The target was a DUF6194 domain-containing protein from Alphaproteobacteria.

Target sequence: MTPNLLIEAIRRRHPDLILTESWGEQALFLNPLGALKRGVYVATIKQKDGENDRASQIDRPGIWRLNVGVPPSRFEAEFGPRPARPAKGGVIGGDWDFTELNRLTPHPVYGWMGWLAILNPSESRWPQIAELIDAAHAKATIAARKRVAALT

A helical minibinder of 78 residues was the starting design: MSELVEELIERFLKLFPWFDREELEELLSKQPSIEEAIKALEKFFDPYVMEYGDIRGADKFDEFINRFERYVKRKLGQ

This is the structural model for those sequences.
Amino acid sequence: MTPNLLIEAIRRRHPDLILTESWGEQALFLNPLGALKRGVYVATIKQKDGENDRASQIDRPGIWRLNVGVPPSRFEAEFGPRPARPAKGGVIGGDWDFTELNRLTPHPVYGWMGWLAILNPSESRWPQIAELIDAAHAKATIAARKRVAALT
Amino acid sequence: MSELVEELIERFLKLFPWFDREELEELLSKQPSIEEAIKALEKFFDPYVMEYGDIRGADKFDEFINRFERYVKRKLGQ
């Protein structure tokens, strides 16, 4: 599965998602009626290591990572309690291999916020990814609507 | 407000122009040093990341802080 095919599949499932890209990272977010200065993020696709987000070694040829902001309950159903926030520049604790392809892990940096990650998911992962995206989309919809309601 | 705090705000708002300049000036100008102003900005930014889920922005903010801290060290001869 390629990043573009995955993005297309996600957007087909949730047509209200808006795509943006900067610095080699694509993001899918919600902004109901375009009313917010900033949208609420559902997922990102990272294709380069950052200065502090390097644990997945994404700079290897053909490597990319899907990140999904699922609700805390869905994260905890997958991985158990959310890890503690790491020190600045660090990664979450635990016995994780953040470099393994096609395997769900907590996000190496933002797992403490309930974000999860998978490198180069196979096409057979789509049913699982779609369920995670649905959960993240539902969470983000509630948050975005709350933000829009606060403007009035 | 010190010259460094003004630069901090200006550079931050180039990356994140949707934040309110006057709110940032009020928060950061009362800090006793540039080091404390940077810490205050970090505390200010955290709720945005958590509420909006902008992990891409969080990465860019951390990169910005690292670069700005190096700039401050050079400017102060440290």

The site spanned strands, loops and helices of the target. It offered aromatic side chains (Trp23, Tyr41, Tyr110, Trp112, Trp115), basic ones (Arg38, Arg85, Lys88, Arg147) and a polar loop from Gly50 to Asp53. All structures were computed, and each substitution's effect was judged from the predicted interface rather than measured. Each trial modified the best design so far, called the parent.

## Trial 1: E51N

Binder Glu51 packed against target Arg147 and formed a salt bridge with it. Predicted affinity decreased with E51N. Asparagine made only a backbone hydrogen bond to that arginine, so the shorter, uncharged side chain probably gave up useful attraction.

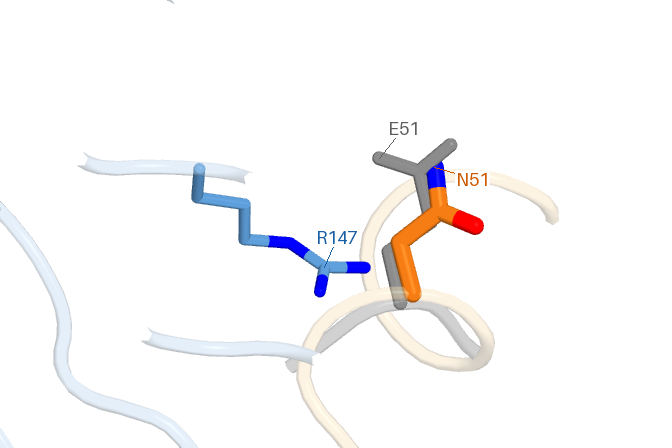
E51N near target Arg147, with the old side chain gray, the new one orange and target residues blue. Dashes in these pictures mark polar contacts in a single prediction; the text follows the consensus of the predictions, so the two can differ.

## Trial 2: I55Y and R70K

Binder Ile55 rested against target Thr44, Tyr110 and Trp115, while binder Arg70 only grazed target Glu51. Together, I55Y and R70K were predicted to be strongly deleterious. No reliable binding arrangement emerged, and this trial alone could not assign the blame.

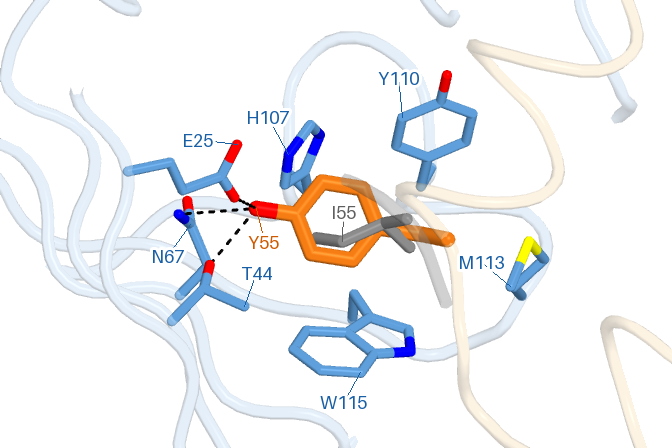
I55Y among target residues including Thr44, Tyr110 and Trp115.

## Trial 3: I55Y

Here I55Y was made by itself, replacing the same contacts with target Thr44, Tyr110 and Trp115. Predicted affinity fell sharply, again without a dependable complex. The tyrosine therefore sufficed to explain the previous result, perhaps because its long ring fitted poorly where a compact, branched side chain had sat.

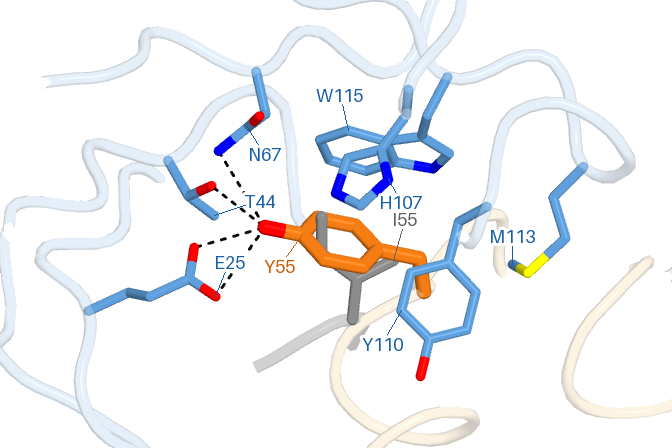
I55Y with target Thr44, Asn67, Tyr110 and Trp115.

## Trial 4: W18Y and D54F

Binder Trp18 lay against target Lys37 and Arg38; binder Asp54 paired with Arg38 and touched Tyr41. Combining W18Y and D54F caused a large decrease in predicted affinity, and the binder could not be placed with confidence. A smaller ring, a lost charge or added bulk could each have contributed.

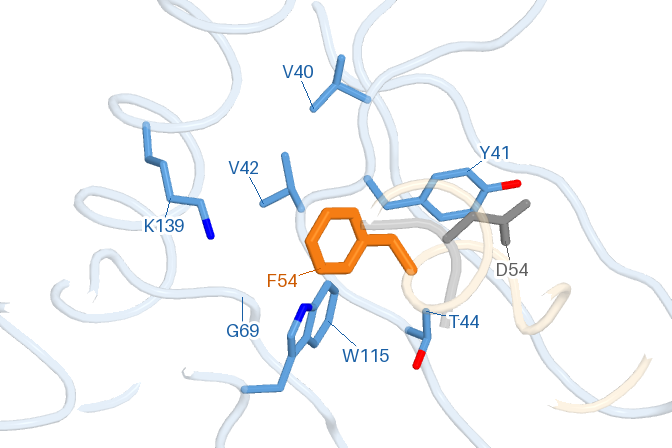
D54F laid onto the parent's pose, near target Tyr41, Thr44 and Trp115.

## Trial 5: P47E

Binder Pro47, in helix 3, had no consistent contact with the target. P47E was predicted to be beneficial, and this design became the parent. The glutamate made no lasting contact either. Elsewhere, binder Leu15 reached target Trp23, Phe19 reached target Arg38, and Asp54 hydrogen-bonded to target Tyr41, although the salt bridge to target Arg147 was lost. Proline lacks the amide hydrogen used in helical hydrogen bonding, so removing it may have let the helix settle differently.

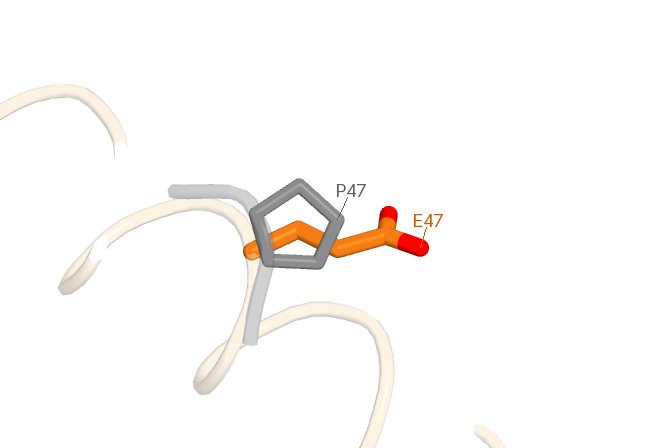
P47E, with no target residue close enough to draw.

## Trial 6: G53Y and I55Y

Binder Gly53 brushed target Tyr41 and Trp115, and binder Ile55 now touched target Asn67 as well as Thr44, Tyr110 and Trp115. Predicted affinity dropped steeply with G53Y and I55Y. Yet binder Tyr53 contacted target Met113 and Trp115, among others, and Tyr55 hydrogen-bonded to target Glu25, Thr44 and Asn67. The contacts gained with P47E disappeared, suggesting that the rings shifted the binder. New contacts need not mean a better fit.

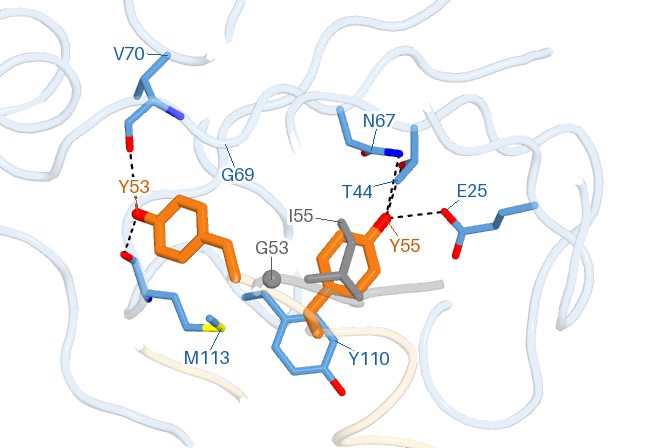
I55Y and G53Y with target Glu25, Thr44, Asn67, Tyr110 and Met113.

## Trial 7: D59F

Binder Asp59 formed a salt bridge with target Lys46, touched Gly50 and hydrogen-bonded to the backbone of Asp53, though it also lay near acidic Glu25. D59F was predicted to be highly deleterious. Phenylalanine packed against target Asn52, Asp53, His107, Val109 and Tyr110, but packing apparently could not replace the carboxylate's polar interactions.

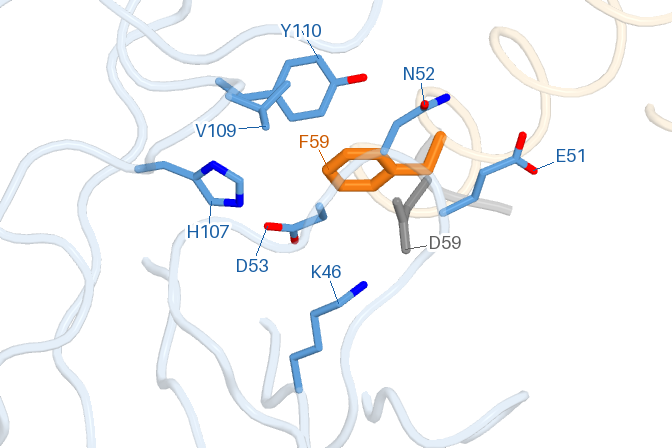
D59F with target Lys46, Asn52, Asp53, His107 and Tyr110.

## Trial 8: R56P and D59E

Binder Arg56 lay across target Ser22, Trp23, Glu25 and Ala27 and hydrogen-bonded to Tyr41, while binder Asp59 engaged target Lys46 and the polar loop. R56P with D59E greatly decreased predicted affinity, leaving no trustworthy model of the complex. Proline may have distorted helix 4, and glutamate may have been too long, but their effects were not separated.

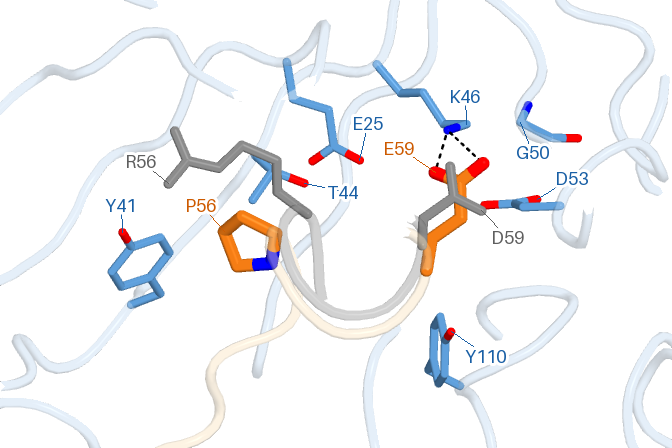
D59E and R56P with target Glu25, Tyr41, Lys46 and Asp53.

## Trial 9: R56E

R56E reversed the charge of the binder arginine that spanned target Ser22, Trp23, Glu25 and Ala27 and bonded to Tyr41. The substitution was predicted to be deleterious. Glutamate touched target Thr44 and Glu25 and lost the Tyr41 bond. Reduced reach and repulsion from Glu25 were likely causes.

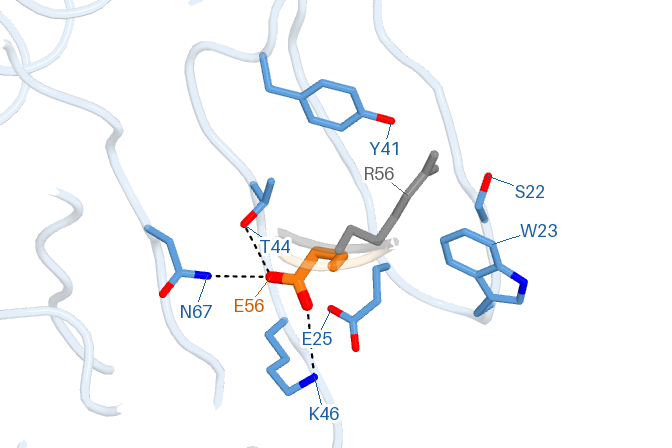
R56E with target Ser22, Trp23, Glu25, Tyr41 and Thr44.

## Trial 10: F16W and G53K

Binder Phe16 leaned on target Trp23, and binder Gly53 had only marginal contact with target Tyr41 and Trp115. With F16W and G53K, predicted affinity decreased. The tryptophan kept the Trp23 contact. The lysine met target Trp115 and the backbone of Met113, but approached the like charge of Lys139. Repulsion or crowding there was plausible, although neither substitution was tested alone.

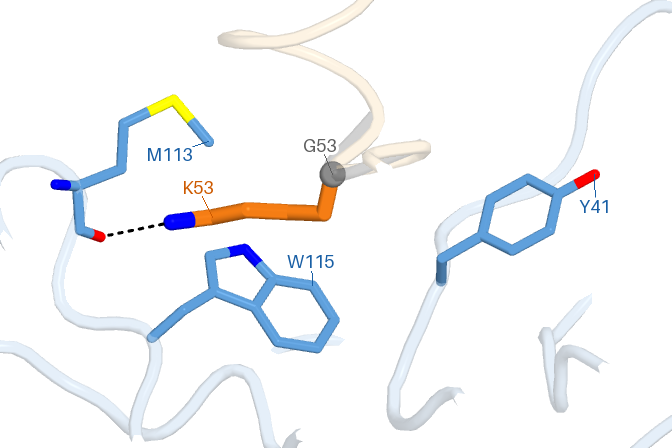
G53K with target Tyr41, Met113 and Trp115.

## Trial 11: E63G and N66D

Binder Glu63 pressed against the similarly charged target Glu51, to which binder Asn66 hydrogen-bonded. E63G and N66D together increased predicted affinity, and both were carried forward in the new parent. Gly63 scarcely touched that glutamate, while Asp66 formed a salt bridge with target Lys88, which lost its pairing with binder Glu42. Binder Arg56 also gained hydrogen bonds to target Thr20 and the backbone of Glu25. Relief of repulsion, the new charge pair, or both could have accounted for the gain.

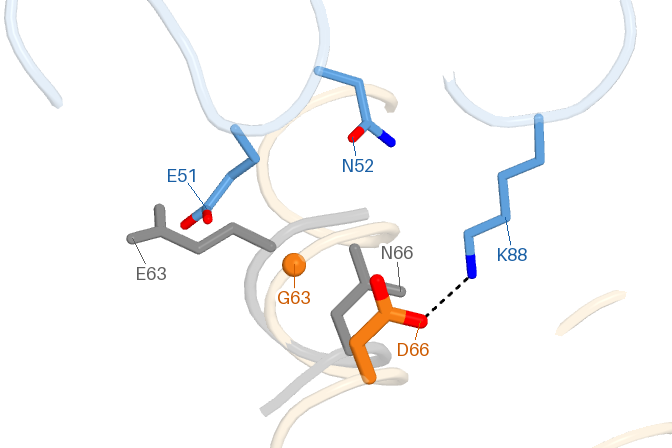
N66D and E63G with target Glu51, Asn52 and Lys88.

## Trial 12: E51W and G63D

In this parent, binder Glu51 held target Arg147 through a salt bridge and a backbone hydrogen bond; binder Gly63 hardly reached target Glu51. E51W with G63D was predicted to be severely deleterious, and no convincing complex formed. The pair removed an acid beside an arginine and restored one near a glutamate, either of which could have hurt.

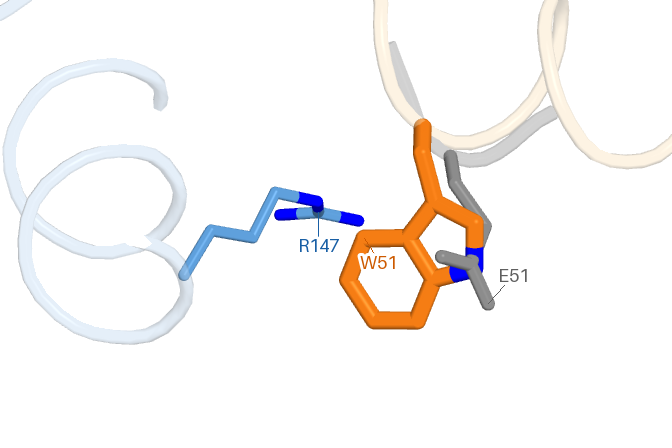
E51W laid onto the parent's pose, beside target Arg147.

## Trial 13: R56F and G63N

Binder Arg56 now hydrogen-bonded to target Thr20, Tyr41 and the backbone of Glu25, while binder Gly63 remained nearly free of contacts. A large loss of predicted affinity followed R56F and G63N. Binder Asn63 bonded to target Glu51 and Asn52, but Phe56 merely packed against target Glu25, Ala27 and Tyr41. Losing arginine's hydrogen bonds was the likelier cause, though it was not isolated.

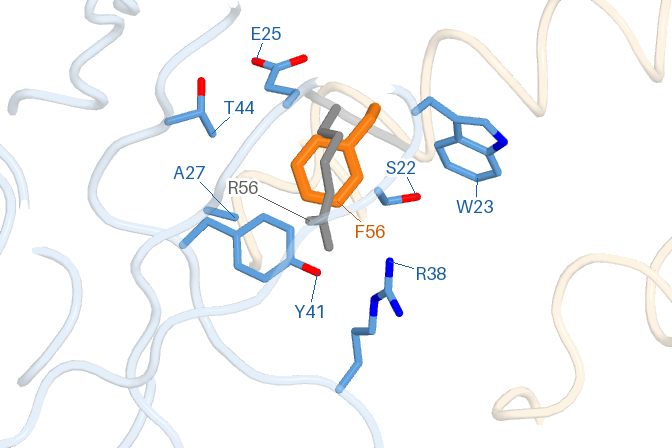
R56F with target Trp23, Glu25, Ala27 and Tyr41.

## Trial 14: M50L

Binder Met50 packed against target Trp112. M50L was predicted to be neutral and was not kept. Leucine preserved that contact and added target Met113, suggesting that either hydrophobic side chain suited this patch.

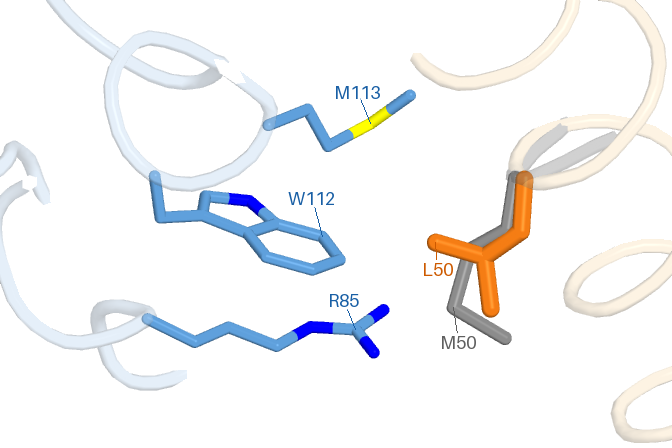
M50L with target Arg85, Trp112 and Met113.

## Trial 15: D59T

Binder Asp59 now hydrogen-bonded to the backbone of target Glu51, Asn52 and Asp53, and through its own backbone to Tyr110. Predicted affinity decreased markedly with D59T. Threonine touched target Asn52, Asp53 and Tyr110 without those bonds. As with phenylalanine, the loop seemed to need a carboxylate, which is well suited to accepting hydrogen bonds from backbone amides.

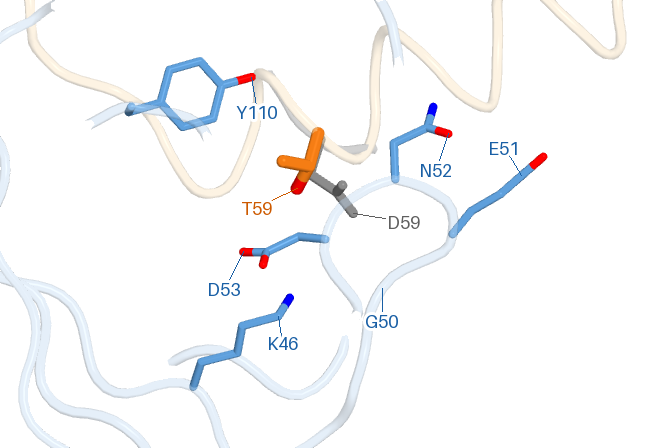
D59T with target Gly50, Glu51, Asn52, Asp53 and Tyr110.

## Trial 16: I55L

Binder Ile55 nestled against target Asn67, Tyr110 and Trp115. I55L, which only moves a branch point, was predicted to be strongly deleterious. Leucine kept the aromatic contacts but lost Asn67, and binder Phe16 and Phe19 left target Trp23 and Arg38, respectively. Taken with the tyrosine results, this suggested that shape mattered here beyond hydrophobicity.

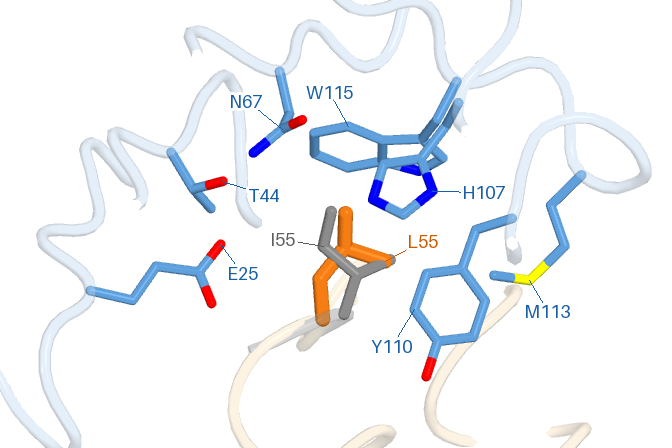
I55L with target Thr44, Asn67, Tyr110 and Trp115.

## The resulting design

The best design came from trial 11 and carried P47E, E63G and N66D. Its interface was modelled with confidence, and its predicted affinity was far above that of the start.

Final sequence: MSELVEELIERFLKLFPWFDREELEELLSKQPSIEEAIKALEKFFDEYVMEYGDIRGADKFDGFIDRFERYVKRKLGQ

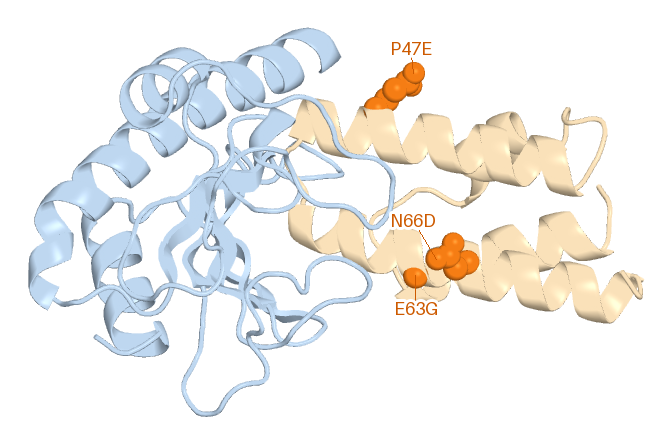
The final complex, with the target pale blue, the binder pale orange and side chains that differ from the start as orange spheres.

The predictions favored three binder residues at the start of helix 4: Ile55, compact and branched against target Tyr110 and Trp115; Arg56, long and donating hydrogen bonds around target Thr20, Glu25 and Tyr41; and Asp59, a short acid engaging the target's polar loop. Even conservative replacement was costly at position 55.

Around this core, they favored binder acids at 51 and 66, facing target Arg147 and Lys88, and methionine or leucine at 50, against target Trp112. Binder Tyr52, never varied, paired its backbone with target Tyr41. The predictions argued against proline at binder position 47 and, less certainly because these changes came in pairs, against large side chains at 53 and an acid at 63, beside target Glu51.